Side-chain swaps in a minibinder against a MarR-type protein

The target, an HTH marR-type domain-containing protein from Micrococcaceae: MTSSPPDAKLADDLLDAIYPLFGMLNKVRSISAGKLGILSLAEEQGKITAAAMKDKLGVSQQAISLAAKELVEMELLVRTKDPGDLRRTWFALTDSGAQKLHAERQLARAVLADVINKNLAPKQQESIRHAIDALTHISRGGHESN

The starting 71-residue minibinder: MRAAIRSVKSSLSEEDAEKILEALFNDEPTEPFEKLSKKEARRVRRLFDMYQFLQPFVSTDEAESIASLFA

The predicted pose of the binder on its target:
Amino acid sequence: MTSSPPDAKLADDLLDAIYPLFGMLNKVRSISAGKLGILSLAEEQGKITAAAMKDKLGVSQQAISLAAKELVEMELLVRTKDPGDLRRTWFALTDSGAQKLHAERQLARAVLADVINKNLAPKQQESIRHAIDALTHISRGGHESN
Amino acid sequence: MRAAIRSVKSSLSEEDAEKILEALFNDEPTEPFEKLSKKEARRVRRLFDMYQFLQPFVSTDEAESIASLFA
């Protein structure tokens, strides 16, 4: 009857192929996942407290405090006291922190480009271009006149 | 992310899920992963890798939501 659930298998195969790429690209970062996550969050928010970092990132206060302190020591974050509440500290990206975050994004892109150019034959690269078209169609709601 | 980890292994306490997430946050595979089977650990690492990769390209909340869909 059901020869197979081909829709489910394709989705599973796609995810199984993509997940290792996330892992590969993450390994090229030059700082811990936590530090990169804090920099990303600080960029989103403009400035942020350690309490908000804890709420958003889901780890202990100790882990947040240590990572933020190290980022300040690396001059990637700056801390200031809240003038209305001296126990509250705000963190924001420095220029170096913003540059570091940008560089990490570019490194991931460059590694992916290098792997594609070195490890895929031209036919495989063409197949990726066709897959990109299909993925773009899916993400637009893929439902234009389907 | 703690909820996504607990959906992989529902018997984990909130404290255990936090410790696992913290190990990932610190890039330090540690004792908390010993509570996971090989399959469970692989699923957790894959979910975190997706979340962590997406975070600098979308909002933190969006990265969490996307990763949670695949938990």

The site is mostly helical. Binder helix 2 lies against target G34 and the G58–S60 loop, helix 3 runs past target Y19, F22, N26 and R105, and helix 4 reaches target L41, E44, K56 and L15. All structures and effects on binding here are computed, not measured. Swaps are always in the binder, and each trial is compared with the incumbent, the best design so far.

1. What does E22->V do in helix 2? Predicted affinity is lower. The glutamate hydrogen-bonds to target S60, whereas valine only rests against target V59 and A63. The added nonpolar contact apparently cannot replace the polar one.

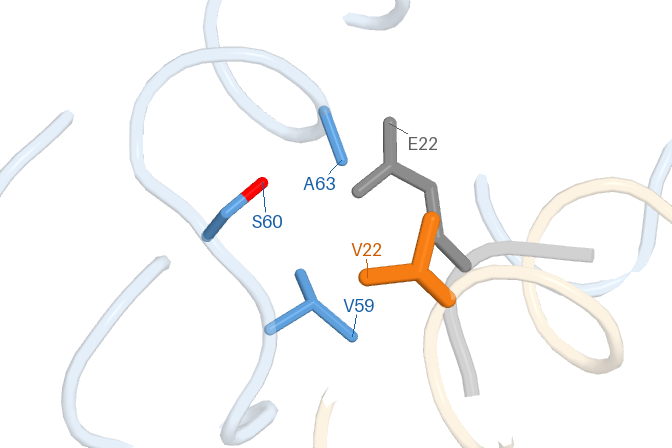
E22->V beside target V59, S60 and A63, with the old side chain gray, the new one orange and target residues blue. Only one of the repeated predictions is pictured each time, with dashes for its possible hydrogen bonds; some don't hold up in repeat predictions, and the text doesn't count them.

2. How does F70->H fare at the end of helix 4? It lowers predicted affinity. Both rings touch target L15, but the more polar histidine is probably a poorer partner for leucine. Binder Q55 also loses its contacts with target S40 and the G37 backbone.

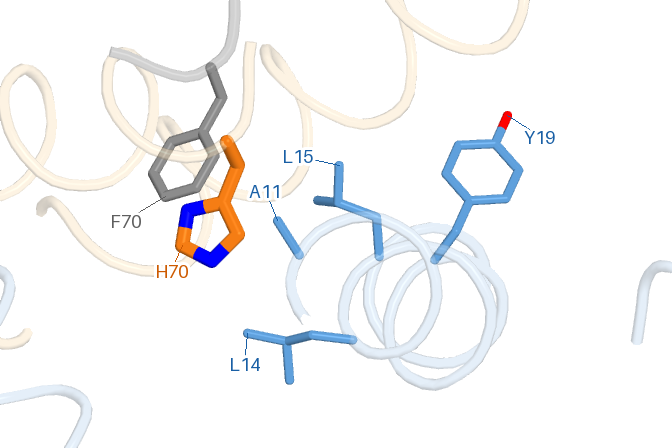
F70->H near target L14, L15 and Y19.

3. And F70->M at the same position? Predicted affinity is about the same. Methionine keeps the contact with target L15, suggesting that nonpolar character matters more here than a ring. The incumbent keeps F70.

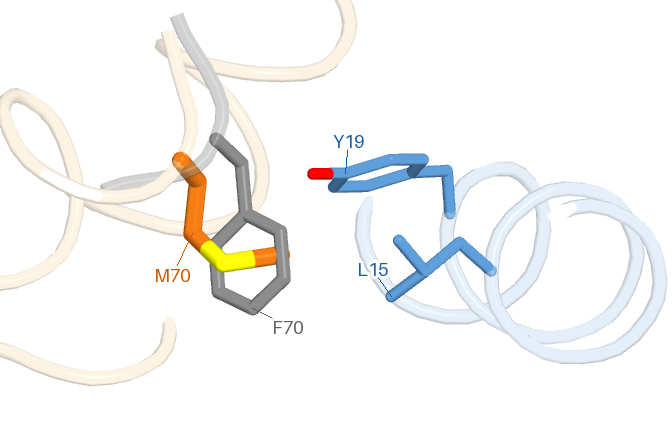
F70->M near target L15 and Y19.

4. What comes of D49->E/Q52->E/F53->H/T60->I? Predicted affinity is lower. Binder E52 gains a salt bridge to target R29, and H53 bonds to the target F22 backbone. However, binder positions 49 and 52 lose their hydrogen bonds to target N26, and I60 lacks threonine's side-chain bond to target E44. No one swap can be blamed.

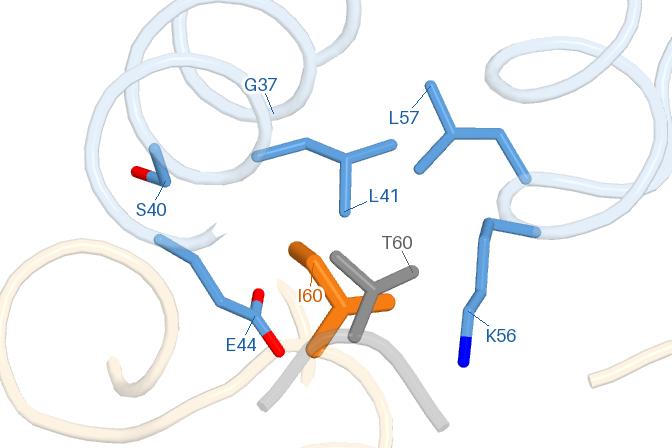
T60->I among target L41, E44, K56 and L57.

5. What is the effect of M50->Y in helix 3? The design has lower predicted affinity. Tyrosine still lies against target Y19 and F22 and adds a hydrogen bond to the target L15 backbone, but binder Q55 loses touch with target G37 and S40. The rigid ring may shift how the helix sits.

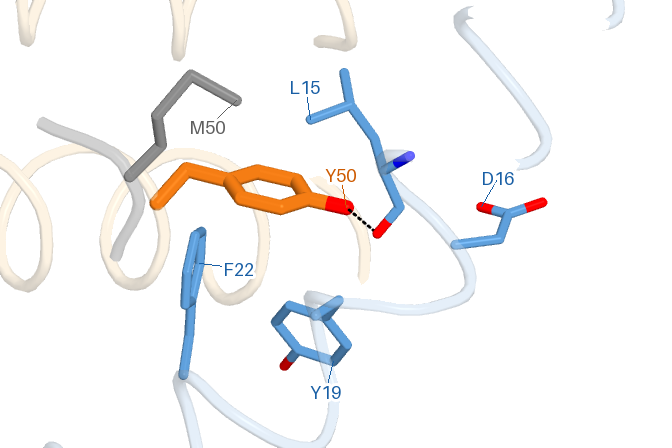
M50->Y beside target L15, Y19 and F22.

6. How does the pair E22->M/R46->Y compare? Predicted affinity comes out lower. Methionine touches target V59, S60 and A63 without glutamate's hydrogen bond to S60. Tyrosine, in helix 3, stays against target Y19 but gives up arginine's salt bridge to target D16. Either loss could contribute, and the first echoes trial 1.

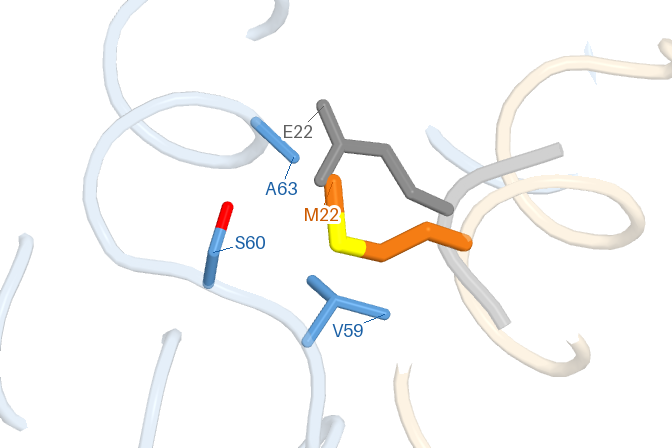
E22->M beside target V59, S60 and A63.

7. What happens with F25->I/N26->P/P56->Q/F70->I? Predicted affinity is much lower. The complex cannot be modelled with confidence, so there are no new contacts to interpret. Proline may disturb the end of binder helix 2, and isoleucine may not fill the broad patch that binder F25 covers, but both ideas are conjecture.

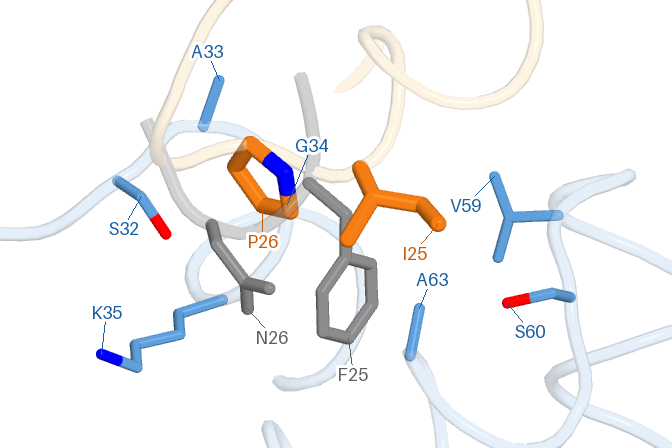
F25->I/N26->P near target S32, A33, G34, V59 and A63.

8. What does F25->V do alone? It gives lower predicted affinity. The phenylalanine touches target G34, L57, V59, A63, I64 and A67, and its backbone bonds to G34. Valine retains only V59, and nearby binder D27 loses its salt bridge to target R29. A short, branched side chain seems unable to span this patch.

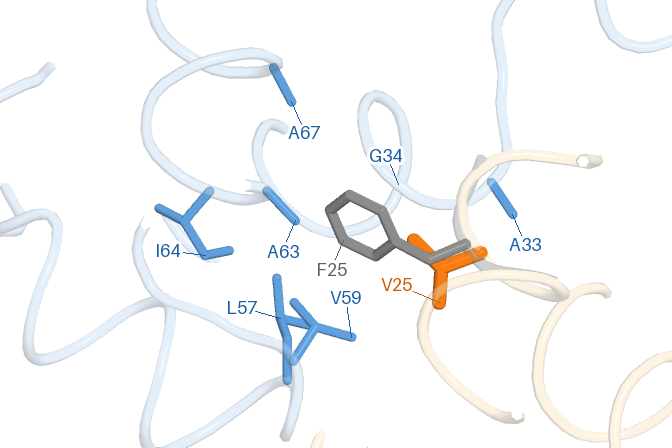
F25->V among target G34, L57, V59, A63, I64 and A67.

9. How does Q52->V fare in helix 3? Predicted affinity is higher. Valine gives up the hydrogen bond to target N26 but still sits against N26 and A33, while binder P56 gains contact with target L36. A compact nonpolar group may fit this spot more closely than flexible glutamine. The incumbent now carries V52.

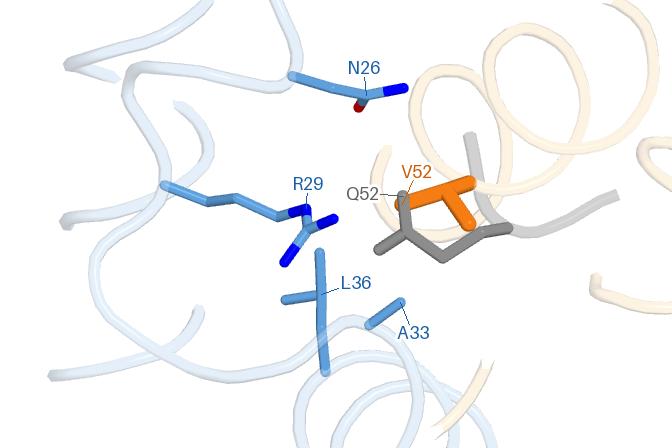
Q52->V beside target N26, R29, A33 and L36.

10. What follows from P56->L/T60->V? The pair has higher predicted affinity. Leucine keeps proline's contacts and adds packing against target E104 and R105, whose side chains have nonpolar stems. Valine loses threonine's side-chain bond to target E44 but keeps the backbone bond and the contact with target L41. Better packing is a plausible cause, though the credit cannot be divided. Both swaps join the incumbent.

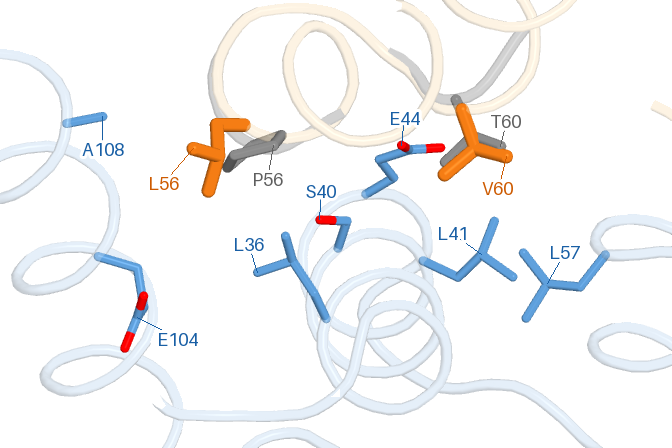
P56->L/T60->V with target L36, L41, E44 and E104.

11. What about R46->G/V52->A/V60->T/E64->D? Predicted affinity is essentially unchanged. Glycine forfeits the salt bridge to target D16, alanine only grazes target N26 and A33, and binder D64 has no lasting partner. Threonine restores the side-chain bond to target E44. Gains and losses may cancel, and the incumbent stands.

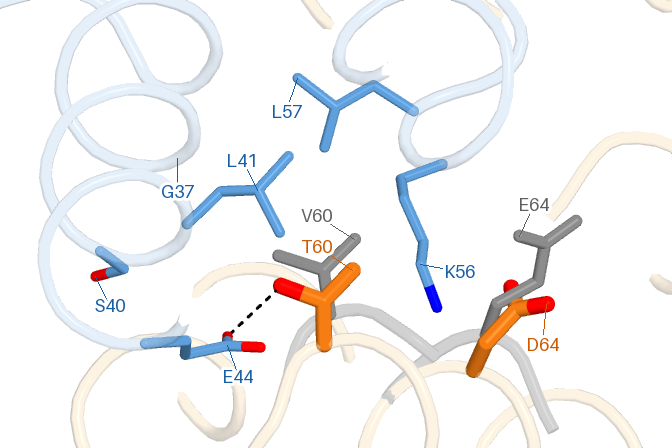
V60->T/E64->D near target L41, E44 and K56.

12. Does the charge reversal E18->R matter in helix 2? Predicted affinity stays about level. The glutamate touches target V59 and S60, and the arginine only V59. Neither forms a salt bridge with the target, which may explain the indifference to charge. The swap is not kept.

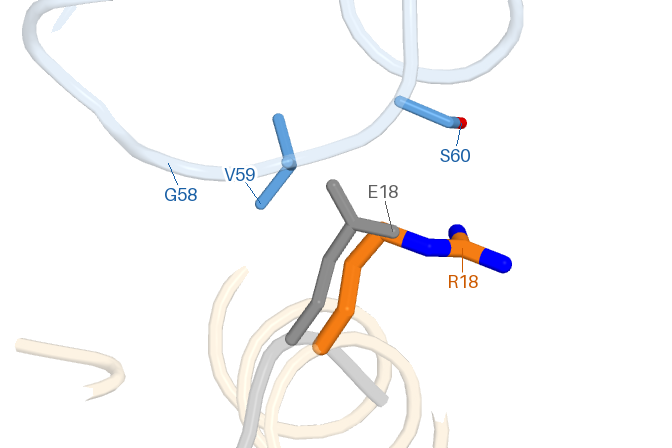
E18->R beside target G58, V59 and S60.

13. What does E18->R/F25->M/F53->V/Q55->M do? Predicted affinity is higher. Binder M25 covers less of the nonpolar patch than phenylalanine but keeps target L57, and its backbone now bonds to target A33 as well as G34. Binder V53 adds target N26 to its contacts with F22 and L25, and M55 settles against target G37. Arginine alone made little difference, so the gain probably involves the other swaps, though none is isolated. All four enter the incumbent.

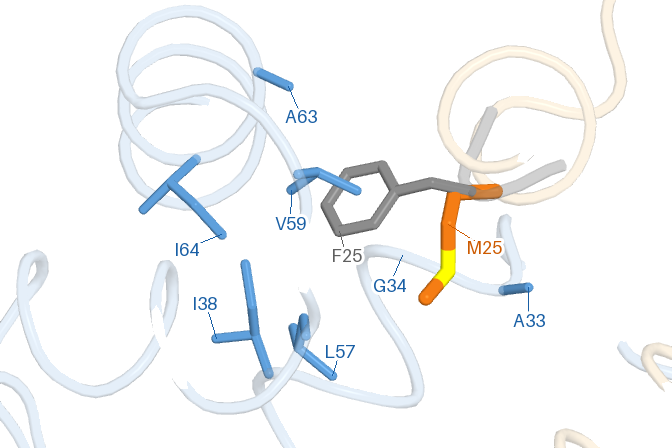
F25->M among target A33, G34, L57 and V59.

14. How does D16->E/S59->T compare? There is little change in predicted affinity. Neither acid at binder position 16 holds a steady target contact. Threonine, in the loop before helix 4, meets target E44 more fully than serine, evidently to little effect. Neither swap is kept.

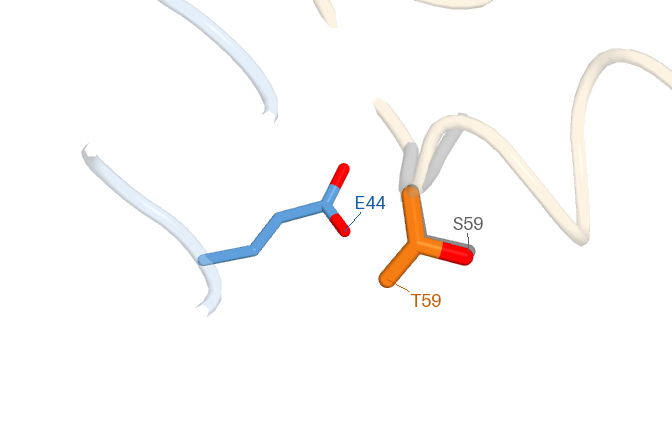
S59->T beside target E44.

15. What results from D27->W/L54->V? Predicted affinity is lower. In the loop after helix 2, tryptophan leans on target R29 and S32 but cannot form aspartate's salt bridge to R29. In helix 3, valine falls short of target F22, which leucine reaches. Either loss could account for the result.

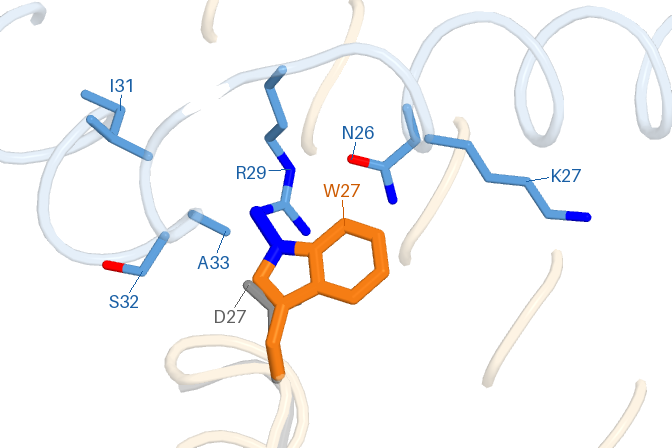
D27->W near target R29, S32 and A33.

16. And R46->N/S59->T? Predicted affinity hardly moves. In this incumbent, binder R46 touches target Y19 but no longer pairs with target D16, so asparagine, which also touches Y19, may have little to lose. Threonine again meets target E44. The incumbent remains.

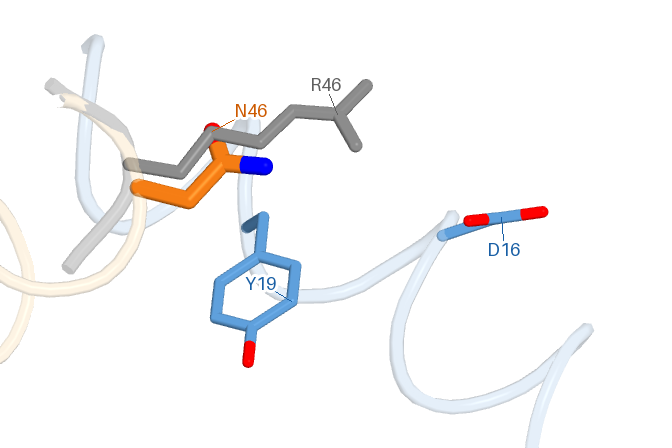
R46->N near target D16 and Y19.

17. What is the effect of V52->F/V53->I/L56->D/S59->R? The result is much lower predicted affinity. Binder F52 adds contact with target R29 and L36, I53 keeps valine's partners, and R59 touches target E44. Binder D56 forms a salt bridge with target R29 but loses leucine's hold on target L36 and E104 and its backbone bond to R105. Charge at 56 or crowding at 52 may be responsible, but the trial cannot separate the swaps.

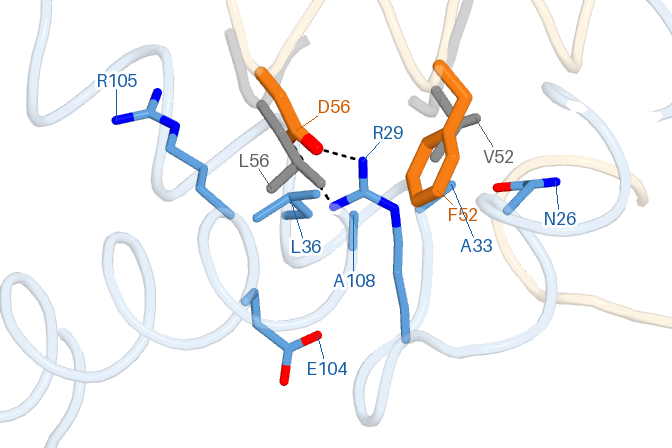
V52->F/L56->D among target R29, L36, E104 and R105.

18. How does F70->L fare? Predicted affinity is much the same. Leucine touches target L15, as phenylalanine and methionine do, again suggesting that several sizeable nonpolar side chains can serve here. F70 stays.

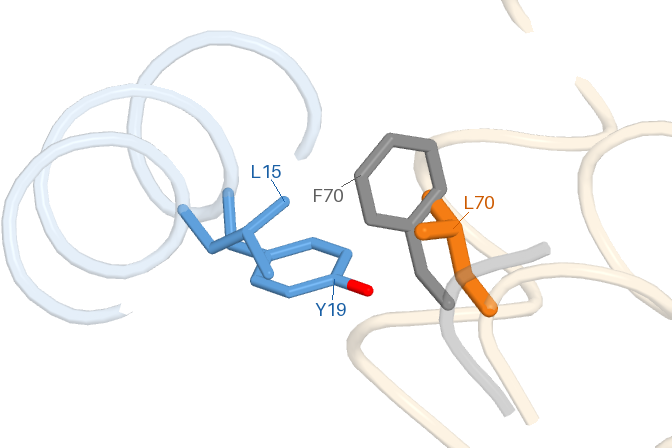
F70->L near target L15 and Y19.

The best design is the incumbent from trial 13, with much higher predicted affinity than the start and a confidently modelled interface. It carries E18->R/F25->M/Q52->V/F53->V/Q55->M/P56->L/T60->V.

Its sequence: MRAAIRSVKSSLSEEDARKILEALMNDEPTEPFEKLSKKEARRVRRLFDMYVVLMLFVSVDEAESIASLFA

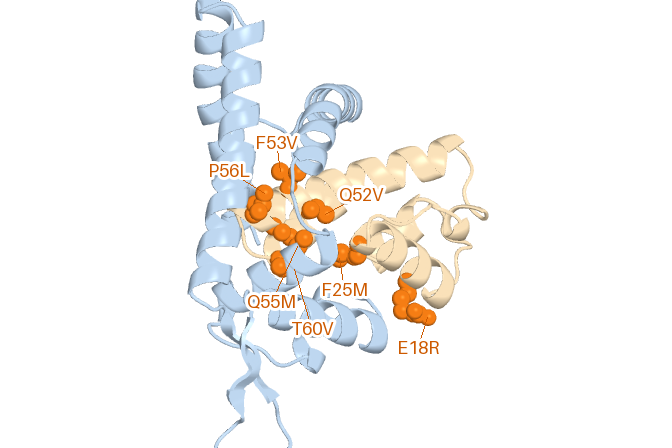
The final complex, with the target pale blue, the binder pale orange and side chains that differ from the start as orange spheres.

The predictions favor a largely nonpolar face on binder helix 3: methionine at 50 against target Y19 and F22, valine at 52 against target N26 and A33, and leucine at 56 against target L36, E104 and R105. Binder V53, M55 and V60 extend this face toward target L25, G37 and L41. Of these, only positions 50 and 52 are tested alone. Binder position 25 appears to need enough reach to meet target L57, as phenylalanine and methionine do, with its backbone bonded to target G34. Position 70 accepts phenylalanine, methionine or leucine beside target L15.

Among polar contacts, the predictions favor keeping binder E22 bonded to target S60 and, less certainly, binder D27 paired with target R29. Binder D49 with target N26 and binder D61 with target K56 also persist, although their separate worth is untested. Binder positions 18, 46 and 59 look more tolerant.

The swaps to avoid, by prediction, are valine at 22 or 25, tyrosine at 50 and histidine at 70. Proline at 26, phenylalanine at 52 and aspartate at 56 are suspect only as members of groups. A new hydrogen bond or salt bridge is no assurance of higher predicted affinity when existing contacts are lost along the way.